# Shaping a nanobody against ribosomal protein L14e

How does a binder grip a surface that mixes oily side chains, exposed backbone and charges of both signs? That is the problem posed by this site on archaeal 50S ribosomal protein L14e. Our binder is a 122-residue nanobody, numbered sequentially along its chain rather than by an antibody scheme. Every structure and every effect of a sequence change here is inferred by computation, not measured.

Target sequence: MVVERGRVCTKLLGREAGNICAITERVDKNFAMVVGPNVRKRRCNITHLELHDTKLELPDEASDDDFINELTKMIQ

Starting nanobody: QVQLQESGGGLVQAGGSLRLSCAAAGRTSSIYLMGWFRQAPGKEREFVGTMLWSSGRTYYADSVKGRFIISRDNAKNTVYLQMNSLKPEDTAVYYCAAYVPLGSLSHLKQYWGQGTQVTVSS

Predicted complex (target, then binder):
């Protein structure tokens, strides 16, 4: 799976372990920014994420809230 | 439908060890992730560690890394938390959690146990 904007993931550790999120941007080789309905916007070590084969297809100008809304639809 | 029951808590002196167990019952064949959390009085629930069930890979909070070991017994549907070099700061109610997909890995249902008390005296 590619570490890229729109990649759907599950956090594997931390307070938010088990929660769905999506990558909004790759920061560097080790970190990506993630957001989710129950995941605060933060830098996250990529090795702490389980990447899924689902990718959100949102416009380049989409906000973090747009990502959260799409993920919320997936868990309803 | 997964039911979780923790056991093995108790009183131990600092530097000592305890082993917690979490027995899973019900529809356990689809468990994706299991883990341990803890809550000390007056504090928020704190992550301890998780195990990805398919591979057995484990992930730990920095505060317990190197001291706590998560393991499992698939035949008994049981996850363990081996706690070594215990400190008074480890005193808490320890909760087992399991995460089960609802149709896809993107949608997990979380199940919790009732908790087991661990008290580490100085």
């Amino acid at each position: 799976m590619v570490v890229e904007r729109g990649r759907v993931c599950t956090k594997l550790l931390g307070r938010e372990a088990g929660n769905i999120c999506a990558i909004t941007e790759r920061v560097d080789k080790n970190f990506a920014m993630v957001v989710g309905p129950n995941v605060r916007k933060r830098r996250c070590n990529i090795t702490h994420l389980e990447l899924h084969d689902t990718k959100l297809e949102l416009p380049d100008e989409a906000s973090d809230d747009d990502f959260i809304n799409e993920l919320t639809k997936m868990i309803q | 439908q997964v039911q979780l029951q923790e056991s093995g808590g108790g009183l131990v002196q600092a530097g000592g060890s305890l082993r917690l167990s979490c027995a899973a019952a019900g529809r356990t064949s689809s468990i994706y992730l299991m883990g341990w959390f803890r809550q000390a009085p007056g504090k928020e629930r704190e992550f301890v560690g998780t195990m990805l069930w398919s591979s057995g890979r484990t992930y730990y909070a920095d505060s317990v890394k190197g001291r706590f070991i998560i393991s499992r017994d698939n035949a008994k549907n049981t996850v363990y938390l081996q706690m070594n070099s215990l400190k008074p700061e480890d005193t808490a109610v320890y909760y087992c959690a399991a995460y089960v997909p609802l149709g896809s890995l993107s949608h997990l249902k979380q199940y919790w146990g009732q908790g087991t008390q661990v008290t580490v005296s100085s």

The site includes a target loop carrying L12, L13, G14 and R15, strand residues such as A17, G18, I20 and E50, and a helix bearing M74 and I75. Each variant is built on the current lead, initially the starting nanobody, and compared with it.

## 1. L33A/L105R

Binder L33 in CDR1 grazes target L12 and G18, while L105 in CDR3 grazes target T10 and H52. Could L33A/L105R strengthen binding?

No, predicted binding weakens, and no reliable pose emerges. Shrinking one leucine and charging another may both be costly, but their effects cannot be separated.

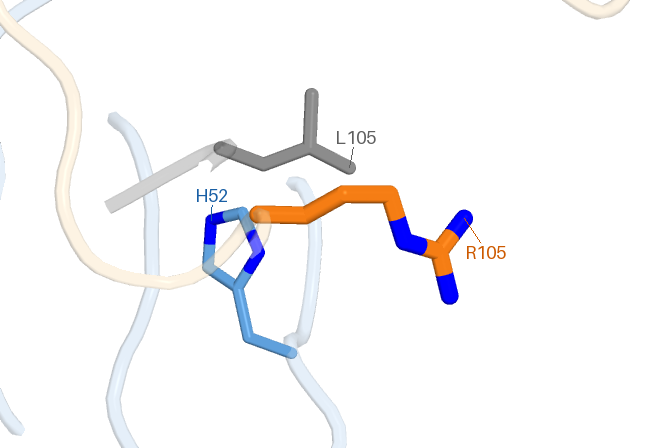
L105R near target H52, with the old side chain gray, the new one orange and target residues blue. Here and below, any dashes link polar atoms that lie close in one sampled model; the description keeps to bonds found in a majority of the models.

## 2. Y99I/S106V

In CDR3, Y99 rests on target A17 and G18 and hydrogen-bonds to the A17 backbone. S106 only brushes target V8, I20, H52, M74 and I75. Does Y99I/S106V reduce affinity?

No, predicted affinity holds about steady, and the lead stays. I99 keeps only the G18 contact, while V106 settles against target I20 and M74. New nonpolar packing may offset the lost hydrogen bond.

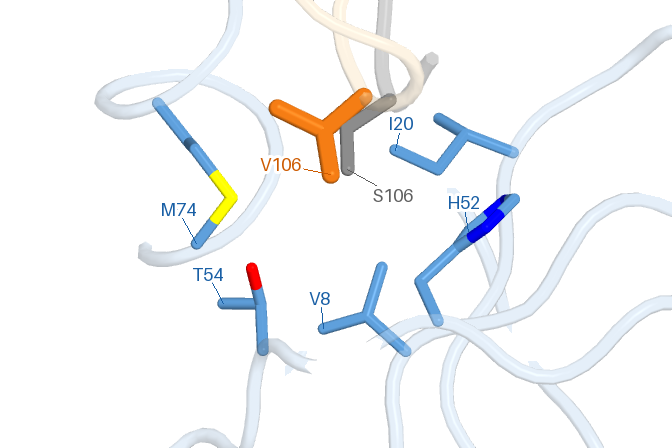
S106V among target V8, I20, H52 and M74.

## 3. T50D/L108P

T50 in CDR2 hydrogen-bonds to the backbone of target L12, and L108 in CDR3 lies against target G18. Should we worry about T50D/L108P?

Yes, binding is predicted to worsen, with no dependable pose. Aspartate normally cannot donate a hydrogen bond as threonine can, and proline constrains the backbone, so either could be responsible.

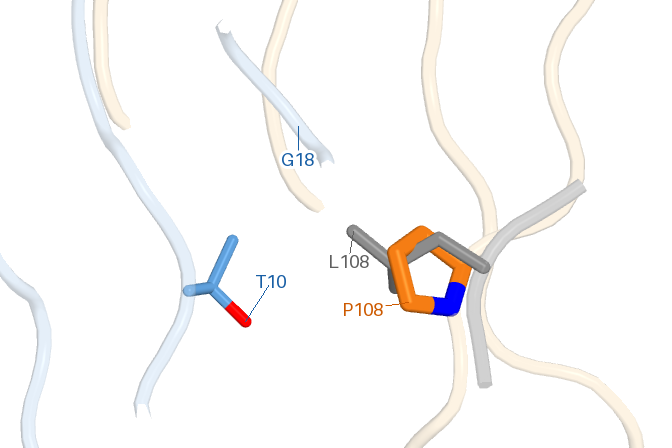
L108P near target T10 and G18, with the variant laid onto the earlier pose.

## 4. Y59D/H107T

Y59 in CDR2 covers target L12 and L13. H107 in CDR3 touches target I75 and hydrogen-bonds to its backbone. Could Y59D/H107T tighten the grip?

No, it likely loosens it, and the complex cannot be placed with confidence. A carboxylate is a poor partner for two leucines, although the shorter side chain at 107 may contribute too.

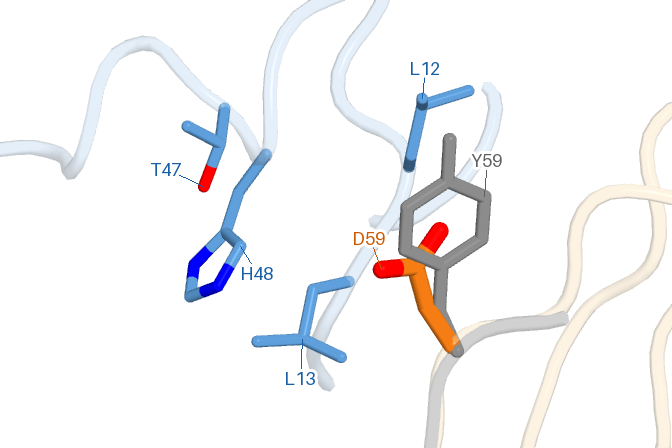
Y59D near target L12, L13, T47 and H48.

## 5. Y59H

Here the tyrosine over target L12 and L13 changes alone, to another aromatic residue. Does Y59H lower affinity?

Yes, predicted affinity falls, again without a trustworthy pose. This time position 59 is isolated. The leucine pair probably needs a broader, less polar surface than histidine offers.

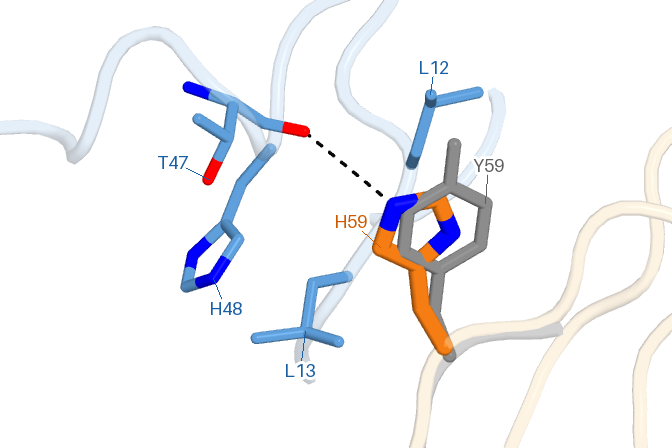
Y59H near target L12, L13, T47 and H48.

## 6. Y32R/H107N

Y32 in CDR1 leans on target E50, and H107 holds target I75. Is Y32R/H107N cause for concern?

No, it should enhance binding, and it becomes the current lead. R32 forms a salt bridge with E50. N107 shifts to target N19, hydrogen-bonding to N38 and the I20 backbone. Binder L33 gains packing on target L12, and L105 on T54 and M74, while Y99 loses its hydrogen bond. Charge pairing is an appealing explanation, but neither substitution is tested alone.

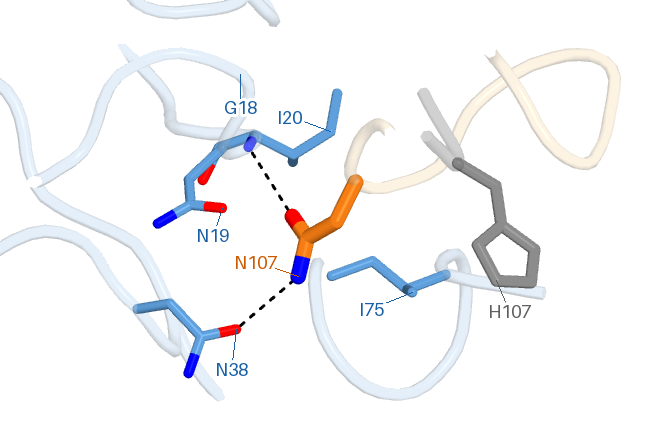
H107N near target N19, I20, N38 and I75, with the old binder laid onto the new pose.

## 7. S106G

Binder S106 now makes only glancing contact with target I20 and I75. Could removing its side chain with S106G boost binding?

Yes, it likely does, and this variant takes the lead. The G106 backbone hydrogen-bonds to target T10, which binder L108 now also touches. N107 trades its N19 contact and I20 hydrogen bond for packing on target I20 and I75. Glycine's flexibility may let CDR3 settle in a way that serine does not.

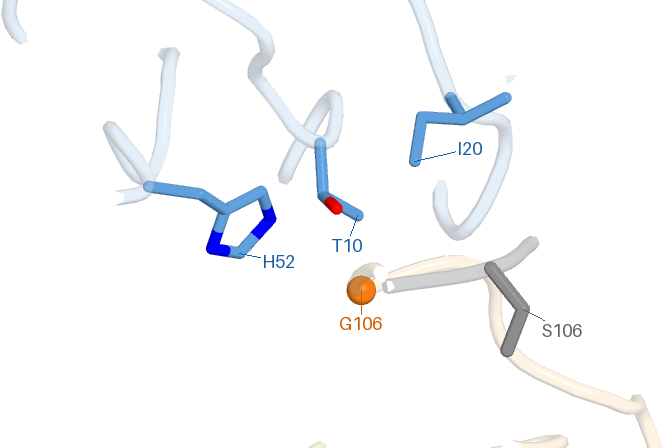
S106G near target T10, I20 and H52, with the old binder laid onto the new pose.

## 8. Y99W/G106L

Y99 still lies on target A17 and G18, and G106 has its backbone bond to target T10. Does adding bulk with Y99W/G106L reduce affinity?

No, predicted affinity rises, and both substitutions are carried forward. W99 keeps the packing and restores the hydrogen bond to the A17 backbone. L106 gives up the T10 bond but nestles against target I20 and H52. Binder L52 also reaches target E50, and N107 bonds to the I75 backbone, though Y59 and L105 shed some contacts. Both larger side chains plausibly cover the strands better, but their shares are unknown.

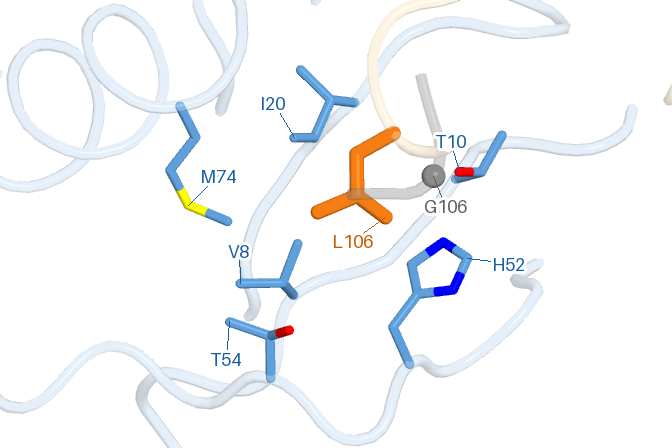
G106L among target V8, T10, I20, H52 and M74.

## 9. Y59T/W99L

Binder Y59 covers target L12 and L13, while W99 packs on target A17 and G18 and bonds to the backbone. Should Y59T/W99L worry us?

Yes, predicted binding drops sharply, and no convincing pose remains. Two broad rings disappear together. The result fits the earlier sensitivity of position 59, though losing tryptophan may matter as well.

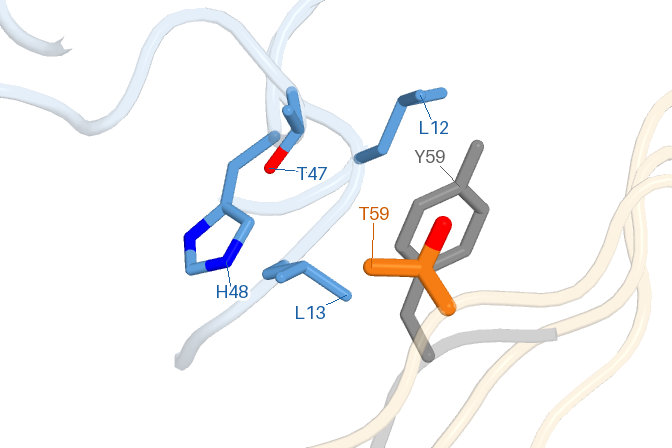
Y59T near target L12, L13, T47 and H48.

## 10. L33R/L108N

Binder L33 sits against target L12, and L108 against target G18. Could the more polar L33R/L108N improve binding?

No, it likely weakens binding greatly, leaving the pose uncertain. Polar groups pay a price for shedding water, and these nonpolar contacts probably offer little in return.

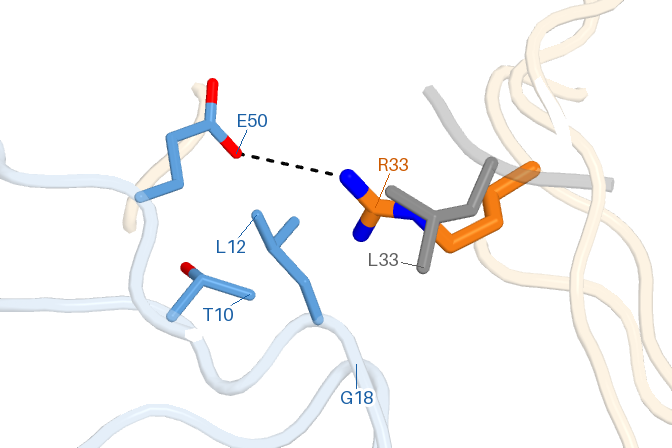
L33R near target T10, L12, G18 and E50.

## 11. W99F/L108I

W99 and L108 both meet target G18, and W99 also bonds to the target's A17 backbone. Does the conservative pair W99F/L108I cost affinity?

Yes, predicted affinity falls steeply. F99 still packs on A17 and G18 but has no hydrogen-bond donor on its ring, while I108 only skims target T10 and G18. The lost bond and isoleucine's different branching may both count, and new contacts elsewhere do not compensate.

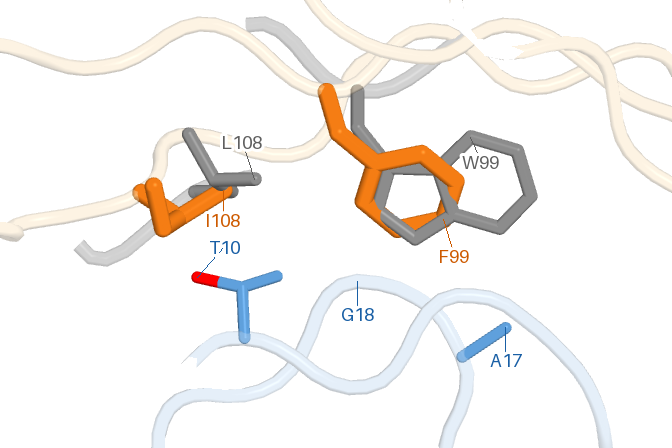
W99F/L108I near target T10, A17 and G18.

## 12. L106R

Binder L106 rests on target I20 and H52, not far from the acidic target residue D53. Is L106R a risk to binding?

Yes, binding is predicted to become much worse. R106 keeps the H52 contact, forms a salt bridge with D53 and hydrogen-bonds to target T54, but it leaves I20. The new polar bonds apparently cannot repay the lost packing and the cost of bringing a charge into this patch.

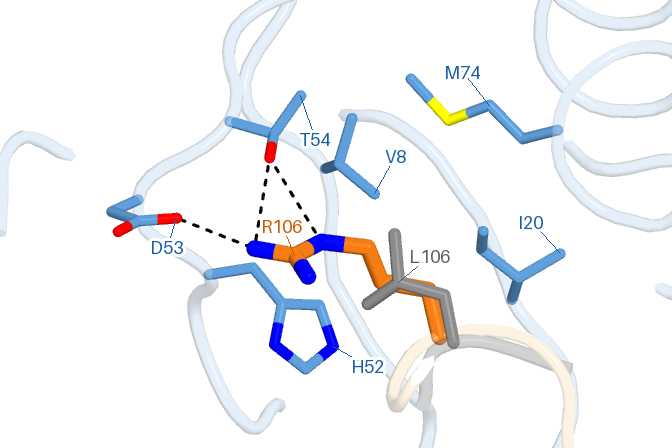
L106R among target I20, H52, D53 and T54.

## 13. L33V

Binder L33 packs against target L12. Could L33V, just one carbon smaller, strengthen binding?

No, the prediction is a large loss, with no reliable pose. Being hydrophobic is evidently not enough here. Leucine's reach and shape probably matter, which also fits the variants carrying alanine or arginine at 33.

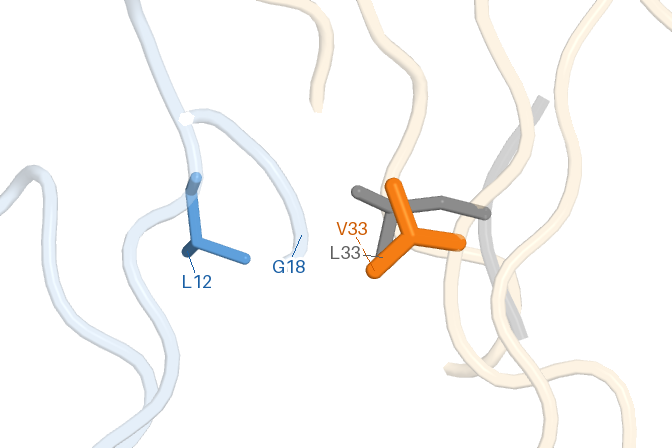
L33V near target L12 and G18.

## 14. L52V/L108V

L52 in CDR2 spans target L12 and E50, while L108 contacts target G18. Does L52V/L108V reduce affinity?

Yes, predicted affinity decreases greatly. V52 retains L12 but loses E50, and V108 makes no consistent contact with the target. Both valines seem too short, even though binder R32, F47 and Y59 pick up contacts.

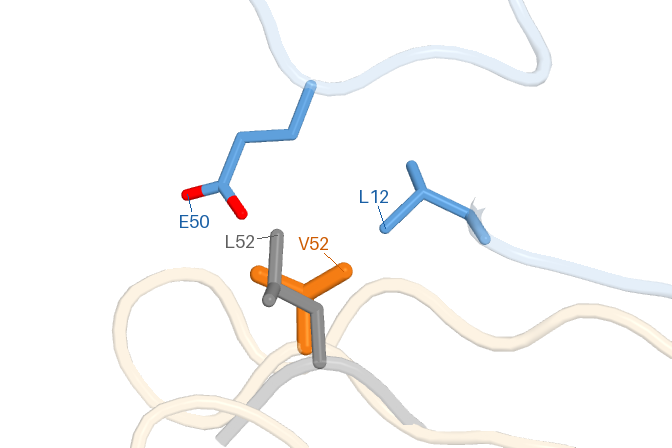
L52V near target L12 and E50.

## 15. W99F/L108S

We return to W99, on target A17 and G18, and L108, on G18. Should we expect trouble from W99F/L108S?

Yes, predicted binding worsens, though less than with W99F/L108I. F99 again packs without a hydrogen bond, and S108 touches target I75. Binder L106 loses target I20 and H52, and N107 loses its bond to I75, suggesting that CDR3 shifts. The contacts do not explain why serine costs less than isoleucine.

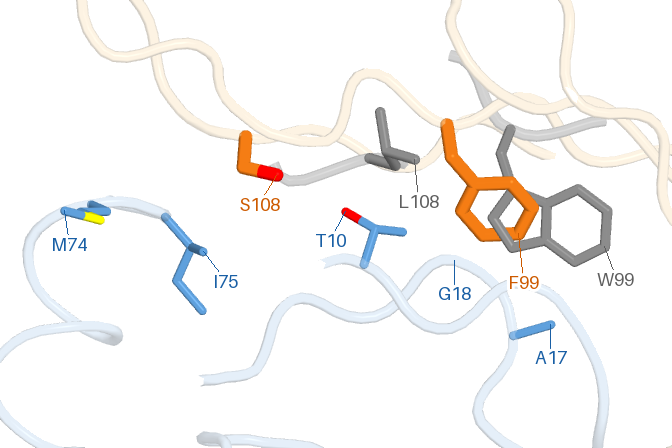
W99F/L108S near target A17, G18, M74 and I75.

## 16. L105P/Q110K

In the current lead, neither L105 nor Q110, both in CDR3, touches the target consistently. Could L105P/Q110K boost binding?

Yes, it likely does, and it becomes the lead. P105 remains without a steady contact, and K110 only brushes target R15. However, binder S104 gains a hydrogen bond to the backbone of target M74. Proline may hold the loop in a helpful shape, but a role for lysine cannot be excluded.

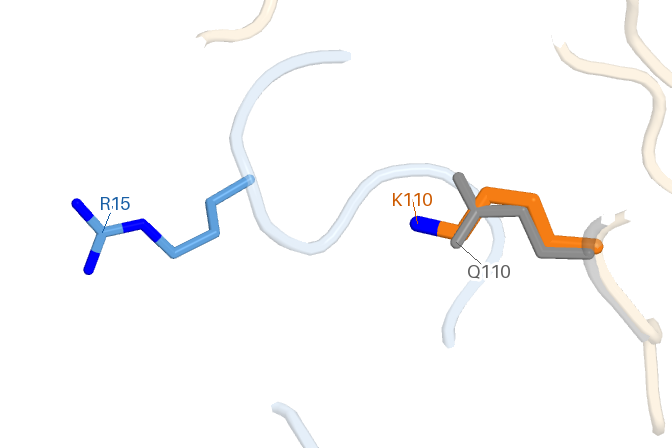
Q110K near target R15.

## 17. R32V/L33D

Binder R32 pairs with target E50, and L33 packs on target L12. Does R32V/L33D lower affinity?

Yes, predicted affinity plunges, and no credible pose is found. Valine cannot form the salt bridge, and aspartate brings a negative charge to a nonpolar contact near E50. Either could do the damage.

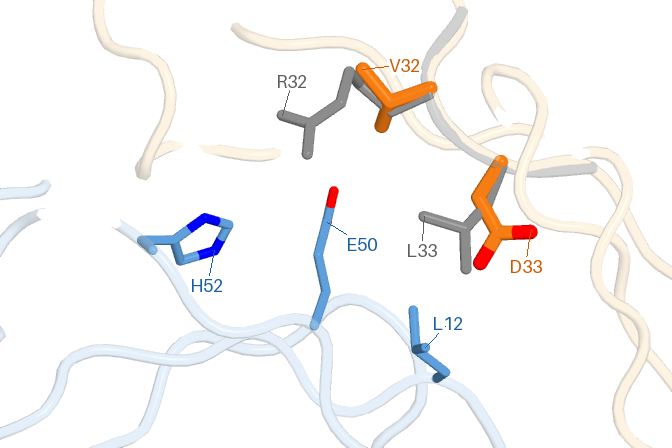
R32V/L33D near target L12, E50 and H52, with the variant laid onto the earlier pose.

## What this target wants

The best design is variant 16, which differs from the start by Y32R/Y99W/L105P/S106L/H107N/Q110K. It is predicted to bind far better than the starting nanobody, with a confidently modelled interface.

Final nanobody: QVQLQESGGGLVQAGGSLRLSCAAAGRTSSIRLMGWFRQAPGKEREFVGTMLWSSGRTYYADSVKGRFIISRDNAKNTVYLQMNSLKPEDTAVYYCAAWVPLGSPLNLKKYWGQGTQVTVSS

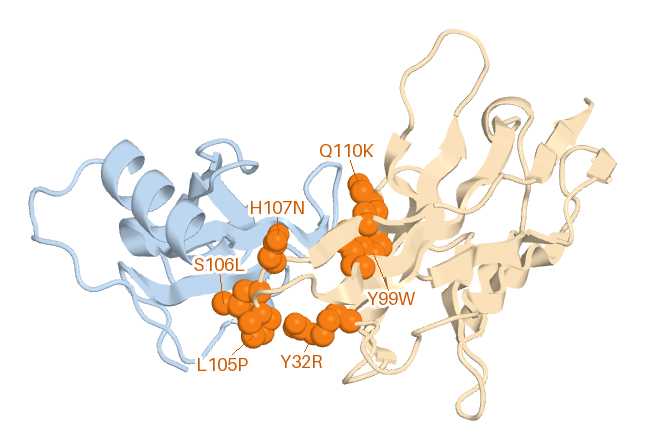
The final complex, with the target pale blue, the binder pale orange and side chains that differ from the start as orange spheres.

The predictions favor close nonpolar cover for the target's L12–G14 loop, supplied by binder L33, F47, L52 and Y59. The evidence is clearest for leucine at 33 and tyrosine at 59, where even single, modest substitutions weaken predicted binding.

Along the target's strands, they favor tryptophan at 99 over A17 and G18, leucine at 108 beside it, and leucine at 106 against I20 and H52. Positions 99 and 108 only ever change alongside others, so those preferences are less certain.

Polar binder residues complete the modelled interface. R32 and framework E44 pair with target E50 and R15, while T50, S104 and N107 hydrogen-bond to the target backbone at L12, M74 and I75. P105 and K110 help as a pair despite little direct contact.

The predictions argue against shortening or rebranching the contact leucines, replacing the ring at 59, and putting charges on the nonpolar patches, even where a new salt bridge is within reach.